Side-chain replacements in an antibody against an Exiguobacterium monooxygenase

The target is antibiotic biosynthesis monooxygenase from Exiguobacterium: MIQLIARIKAHPGQAEQLAHVIEGVILPSRAESGCLTYQAHRAKNDTHVFYFYEQWRDQKAFDDHVASAHYQTYRTDSANLVSDRSLTFLQDVSK

The starting antibody Fv, with its heavy (HC) and light (LC) chains each numbered sequentially: VH: EVTLKESGPALVKPTQTLTLTCTFSGFDMSTKAVDVGWIRQPPGKALEWLANIDVADKKTYNPSLKNRLTISKDTSKNQVVLTMTNMDPVDTATYYCARDFYGIFTVWGQGTMVTVSS VL: DIQMTQSPSSLSASVGDRVTITCLASEDILDQLAWYQQKPGKAPKLLIYAADILQSGVPSRFSGSGSGTDYTLTISSLQPEDFATYYCQQYKSLPLTFGGGTKVEIK

In silico complex, binder last:
Amino acid sequence: MIQLIARIKAHPGQAEQLAHVIEGVILPSRAESGCLTYQAHRAKNDTHVFYFYEQWRDQKAFDDHVASAHYQTYRTDSANLVSDRSLTFLQDVSK
Amino acid sequence: EVTLKESGPALVKPTQTLTLTCTFSGFDMSTKAVDVGWIRQPPGKALEWLANIDVADKKTYNPSLKNRLTISKDTSKNQVVLTMTNMDPVDTATYYCARDFYGIFTVWGQGTMVTVSS
Amino acid sequence: DIQMTQSPSSLSASVGDRVTITCLASEDILDQLAWYQQKPGKAPKLLIYAADILQSGVPSRFSGSGSGTDYTLTISSLQPEDFATYYCQQYKSLPLTFGGGTKVEIK
């Protein structure tokens, strides 16, 4: 299982446009057969910061997501809205 | 499917400017998101990162070389171009382009050897 | 800049041996470490990222471990095709930096 959290920060004044672009990628990503979890949230203390929490069945499922049309559209539509992005792979604490 | 190929001169004289081209096959850069990096390797030595360019045309450079490097993207030609000024014999290396994913180089070109000599 | 120190610089081992390569970062890199395999005359190939996640198509005899500043690549049973030089690379901060490499020779 591939688990990750992505942190995406908008340029000043671009947070609402970025929120709209992010909204468009959620349902198509959840519809992928290899998607176990796909959630997007906005930081309460900074309206320009967004988090994706994702779980994918395996490496192939994650690779398919990154190659998907909806991910590619998200990347091109968000390109000029994002000032910073980072990715952290996760493991379960209870395992 | 997605492949990268470096092209450029095999021999460059000291002080000349090197121009390298990374050409993509297997997807259309004008409609697909891709981040690209350039890395070099002197003969028998370790890898050295040179520059990255992302889908937003954001450019990052190795600070030890930043005054000599320019990276650009031509999406209509499916190409990323690296220019390096004032070449010196110590810059003799194999030059690679690679797909970047958060600083991870996931797919590499075959590399092109550049020799700098008088 | 984050310096990456690999050890050993070279080693010789027999087919079937367990091989361990270490990579030391000059500061905490928060598991933002990749391992690459490079065969003579070929481009590097990604093996592992995030310290311990195997890239698709990489044999399960390869594994990564470590945290903080100390990281390890293990080949549980060395095969003839594993003759190569191995590089670690940090991607926690710019500039991106590589270790000096470890050459693995088959006896």

Every structure and outcome here comes from computational prediction, and none from an experiment.

The first mutant is HC Lys32Asn, in CDR-H1, where the lysine only grazes target Gln72. The prediction flags it as probably tighter than the starting design, so it becomes the best design so far. The asparagine lightly touches both Gln72 and Thr76 of the target. A short, neutral amide may suit this helix better than a long cation near target Arg75, though such faint contacts do not establish the cause.

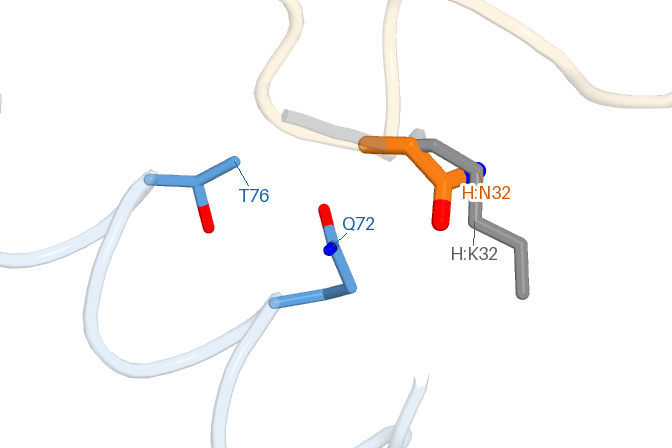
HC Lys32Asn beside target Gln72 and Thr76, with the old side chain gray, the new one orange and the target's residues blue. In every panel, a dashed line is a polar contact in that particular model; the discussion ignores those that don't recur across predictions.

HC Phe101Tyr adds a hydroxyl to a CDR-H3 ring that rests against target Phe62, Val66 and Leu87. Once this replacement is made, the binder is expected to grip far more loosely than the best design so far, and phenylalanine stays. The tyrosine still meets target Phe62 and Leu87 but loses Val66. Burying a hydroxyl without a hydrogen-bond partner is costly, which probably explains the poor fit to this hydrophobic patch.

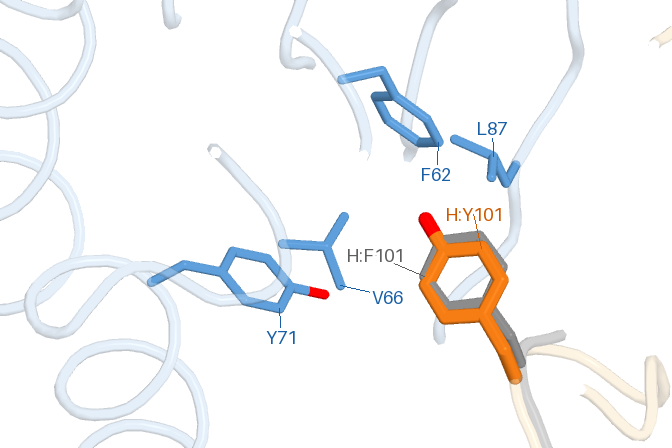
HC Phe101Tyr with target Phe62, Val66, Tyr71 and Leu87.

In HC Lys58Asn + HC Tyr102Glu, the original CDR-H2 lysine just reaches target Ser83, while the CDR-H3 tyrosine hydrogen-bonds to target Arg85 and lies along the strand formed by Arg85, Ser86 and Leu87. As modelled, the pair likely makes a far looser binder than the best design so far, and is dropped. Neither new residue can be placed reliably. Losing the ring's packing is a plausible cause, even with an arginine nearby to attract glutamate, but the two effects cannot be separated.

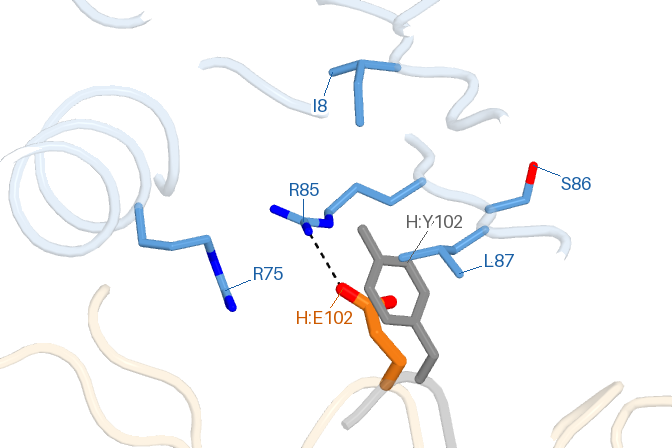
HC Tyr102Glu with target Ile8, Arg75, Arg85, Ser86 and Leu87.

HC Ala33Ile enlarges a CDR-H1 residue that sits against target Arg75 and hydrogen-bonds through its backbone to target Gln72. The predicted effect on affinity is strongly detrimental relative to the best design so far, so alanine remains. Isoleucine keeps no consistent contact with the target. Its branched side chain probably prevents the close approach that the backbone hydrogen bond requires.

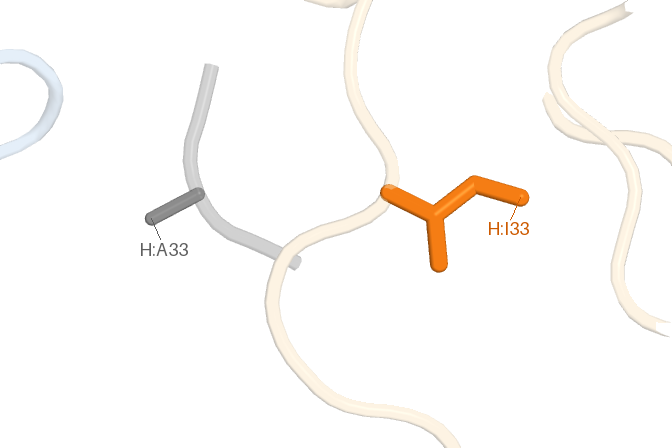
HC Ala33Ile, with the old binder laid onto the new pose and no target residue near enough to draw.

HC Val55Glu puts a charge in CDR-H2, where valine leans on target Ala79. The calculations indicate that it disfavors complex formation compared with the best design so far, and it is set aside. The glutamate keeps the Ala79 contact and forms salt bridges with target Arg75 and Arg85, but HC Tyr102 loses its hydrogen bond to Arg85. The new ion pairs may not repay the cost of stripping water from a carboxylate and disturbing an existing interaction.

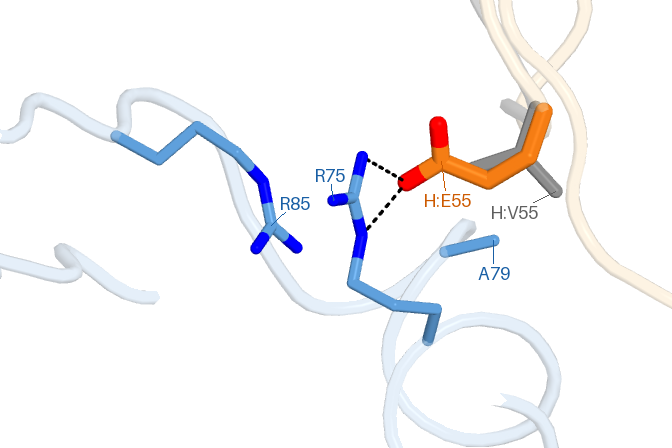
HC Val55Glu with target Arg75, Ala79 and Arg85.

HC Phe101Leu + HC Tyr102Arg replaces neighboring CDR-H3 rings. The phenylalanine covers target Phe62, Val66 and Leu87, and the tyrosine lies along target Arg85 to Leu87, hydrogen-bonding to Arg85. This mutant is flagged in the prediction as probably far looser than the best design so far, and both rings stay. Its modelled pose is too uncertain to assign new contacts. Removing so much aromatic surface may undo the fit, though neither replacement can be blamed individually from this mutant.

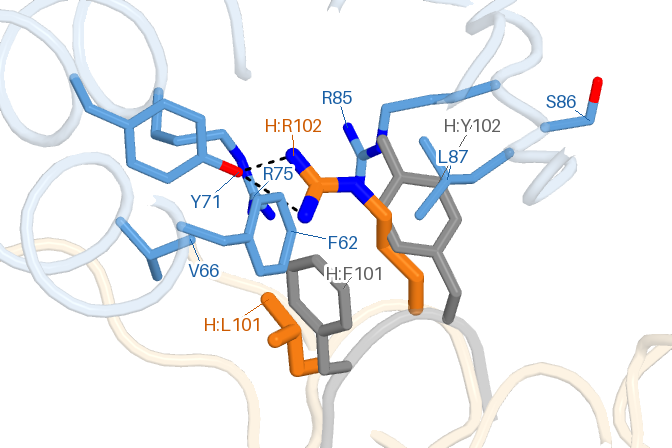
HC Phe101Leu + HC Tyr102Arg among target residues including Phe62, Val66, Arg85 and Leu87.

HC Ala56Gly removes a CDR-H2 methyl group that rests on target Ala79. With this replacement made, the binder is predicted to grip more tightly than the best design so far, and the glycine is carried forward alongside HC Asn32. It only brushes target Ala79 and Asn80, so added contact does not explain the gain. Glycine permits backbone angles that alanine disfavors, and may let the loop settle more comfortably beside the helix.

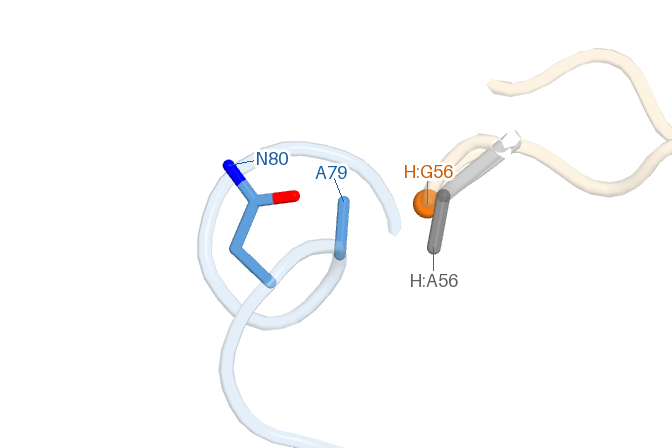
HC Ala56Gly with target Ala79 and Asn80.

HC Val55Ala trims a valine that now lies against target Arg75, Thr76 and Ala79. As modelled, it likely leaves the binder neither tighter nor looser than the best design so far, and is not adopted. Alanine makes only glancing contact with target Arg75 and Ala79. Elsewhere, HC Asp35 gains a salt bridge to target Arg85, while HC Ala33 loses its backbone hydrogen bond to target Gln72. These gains and losses may roughly cancel.

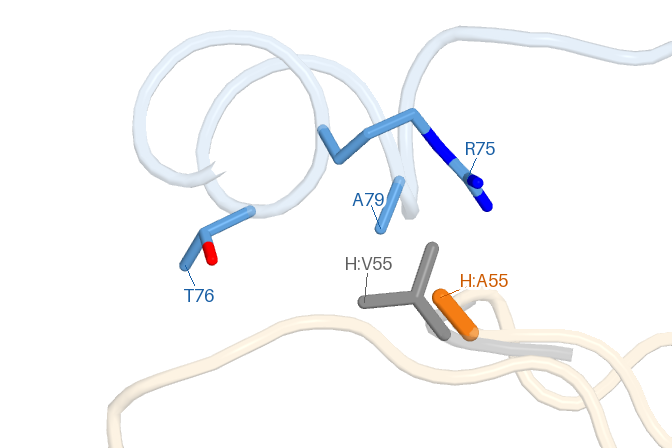
HC Val55Ala with target Arg75, Thr76 and Ala79.

HC Tyr102Leu + LC Ala50Trp changes the tyrosine that bonds to target Arg85 and covers its strand, together with a CDR-L2 alanine that touches target Phe89. The computed effect on affinity is strongly detrimental against the best design so far, and neither is kept. No dependable pose emerges for either residue. Leucine lacks the tyrosine's flat ring and hydroxyl, and tryptophan may crowd target Phe89, so either or both could be responsible.

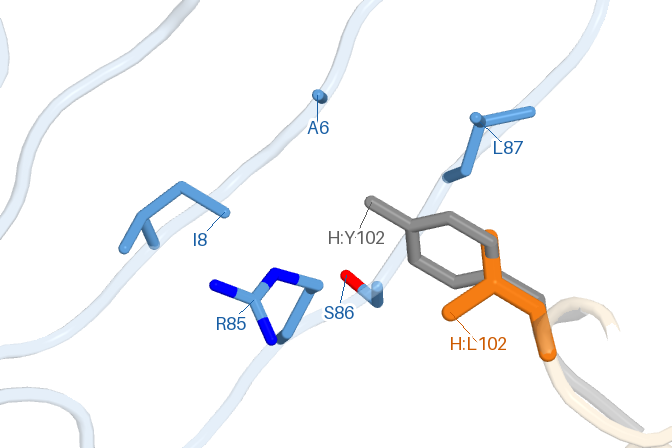
HC Tyr102Leu with target Ala6, Ile8, Arg85, Ser86 and Leu87.

HC Tyr102Trp exchanges that same tyrosine, with its strand packing and hydrogen bond, for a larger aromatic residue. The calculations indicate that it strongly disfavors complex formation relative to the best design so far, so tyrosine stays. Tryptophan still covers target Arg85, Ser86 and Leu87, but the hydrogen bond is gone, and HC Val55 no longer packs against target Ala79. Aromatic character alone seems insufficient here: the site probably depends on tyrosine's size, its hydroxyl or both.

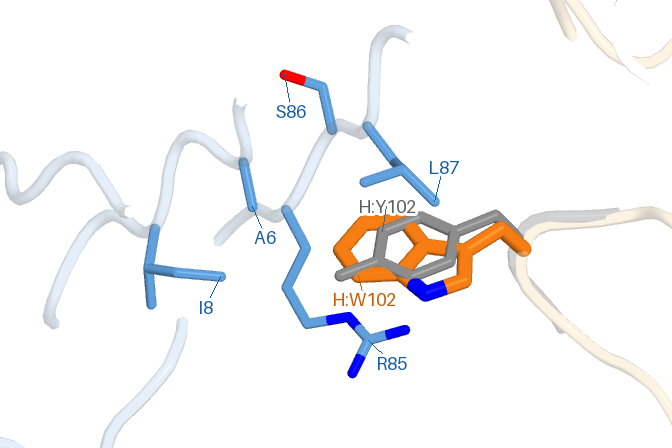
HC Tyr102Trp with target Ala6, Ile8, Arg85, Ser86 and Leu87.

HC Val55Ala + LC Gln55Arg again shortens the valine lying on target Arg75, Thr76 and Ala79, and also replaces a CDR-L2 glutamine that skims target Gln59. The prediction flags it as probably indistinguishable from the best design so far, which stands. The alanine lightly touches target Arg75 and Ala79, and the new arginine finds no lasting partner. The HC Ala33 backbone trades its hydrogen bond from target Gln72 to Thr76, HC Asp35 gains a salt bridge to target Arg85, and LC Ser56 gains a hydrogen bond to the backbone of target Lys60. Since HC Val55Ala alone is also neutral, the arginine appears to add little.

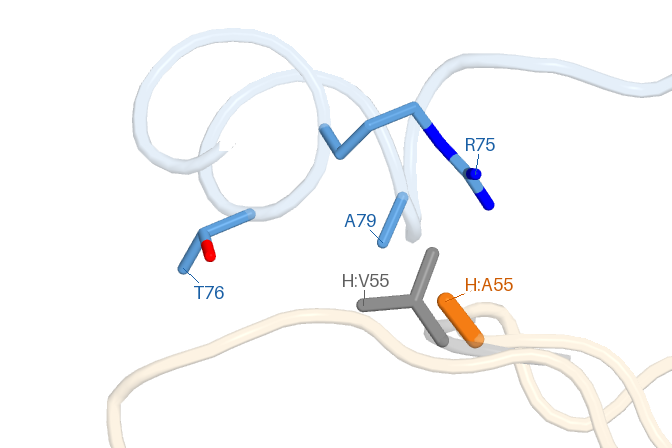
HC Val55Ala, from the paired mutant, with target Arg75, Thr76 and Ala79.

HC Tyr102Arg, now on its own, replaces the ring that spans target Arg85 to Leu87 and hydrogen-bonds to Arg85. Once it is made, the binder is expected to hold the target far more loosely than the best design so far, and it is discarded. The arginine has no reliable modelled position. Repulsion from target Arg85 may contribute, but uncharged tryptophan also fares badly, so losing tyrosine's particular fit is the more general explanation.

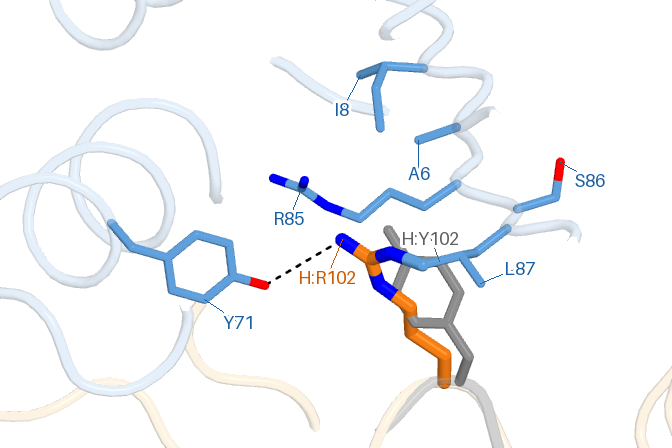
HC Tyr102Arg among target residues including Tyr71, Arg85, Ser86 and Leu87.

HC Val55Gly + LC Tyr49Val removes the side chain resting on target Arg75, Thr76 and Ala79, and shrinks a framework tyrosine that hydrogen-bonds to target Gln59 and packs against Gln59 and Phe89. As modelled, the pair likely makes a tighter binder than the best design so far, and both replacements are carried forward. HC Gly55 only grazes target Ala79, while LC Val49 keeps target Phe89 and gives up Gln59. HC Ala33 shifts its packing from target Arg75 to Thr76 and gains a backbone hydrogen bond there. Smaller side chains may let the antibody seat itself better on the helix, but neither replacement can take the credit alone.

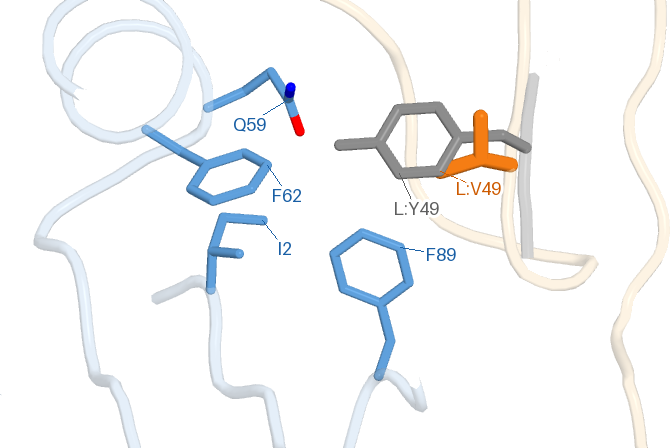
LC Tyr49Val with target Ile2, Gln59, Phe62 and Phe89.

LC Leu30Glu changes a CDR-L1 leucine that has no persistent contact with the target. No effect on affinity is expected relative to the best design so far, and leucine is retained. Glutamate does not engage the target either, probably because this position lies outside the interface.

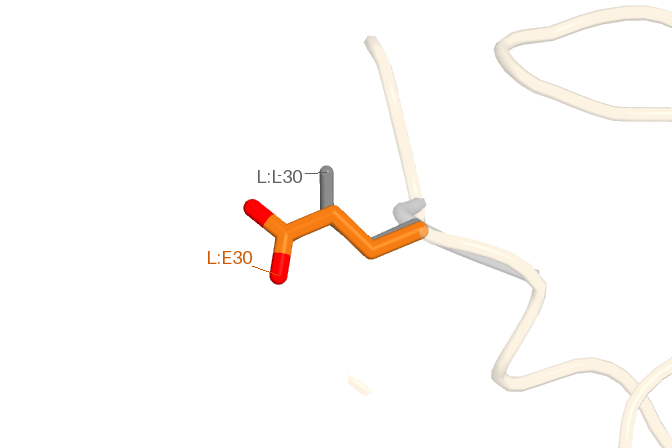
LC Leu30Glu, with no target residue close enough to draw.

HC Thr60Ser takes a methyl group from a CDR-H2 threonine that lacks a regular partner on the target. The calculations indicate that it is neutral toward complex formation compared with the best design so far, so threonine stays. Serine likewise makes no stable contact, which suggests that the methyl matters little to the interface.

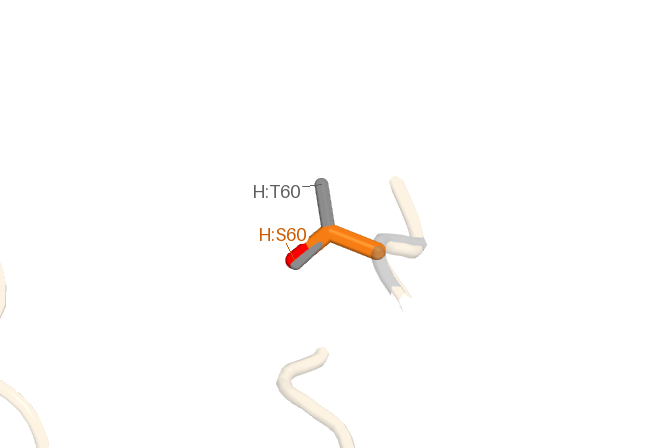
HC Thr60Ser, with no target residue close enough to draw.

The best design overall is HC Lys32Asn + HC Val55Gly + HC Ala56Gly + LC Tyr49Val. It is predicted to bind far better than the starting design, and its interface is modelled with confidence.

Its sequence: VH: EVTLKESGPALVKPTQTLTLTCTFSGFDMSTNAVDVGWIRQPPGKALEWLANIDGGDKKTYNPSLKNRLTISKDTSKNQVVLTMTNMDPVDTATYYCARDFYGIFTVWGQGTMVTVSS VL: DIQMTQSPSSLSASVGDRVTITCLASEDILDQLAWYQQKPGKAPKLLIVAADILQSGVPSRFSGSGSGTDYTLTISSLQPEDFATYYCQQYKSLPLTFGGGTKVEIK

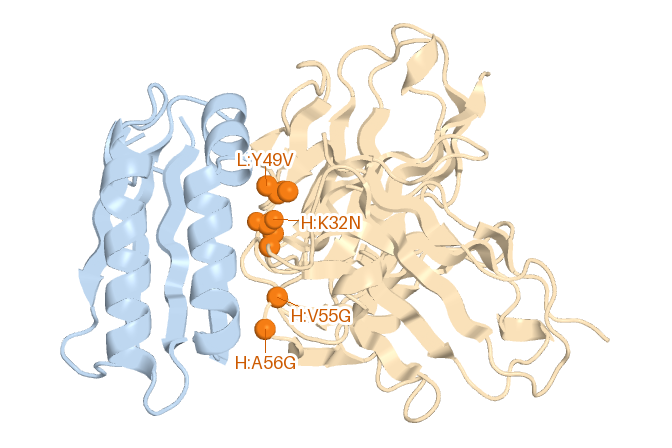
The whole final complex, with the target pale blue, the binder pale orange and the side chains that differ from the start as orange spheres.

Against this target, the predictions favor an interface built on CDR-H3 aromatics. HC Phe101 offers a nonpolar ring to target Phe62, Val66 and Leu87, while HC Tyr102 lies along target Arg85 to Leu87 and hydrogen-bonds to Arg85. They also favor small residues facing the target helix from Gln72 to Asn80: asparagine at HC 32, glycine at HC 56, and alanine at HC 33, whose backbone bonds to target Gln72 and Thr76. Glycine at HC 55 is favored in combination with valine at LC 49, which joins LC Ala50 and LC Ile53 around target Phe89. Polar links complete the modelled interface, though none is tested in isolation: HC Asp35 to target Arg75, HC Lys58 to the backbone of target Ser83, and LC Ser56 to target Asp63.

The predictions argue against a hydroxyl at HC 101, replacing the tyrosine at HC 102, bulk at HC 33, and glutamate at HC 55, despite its salt bridges. They favor keeping the CDR-H3 rings intact and the side chains facing the helix compact.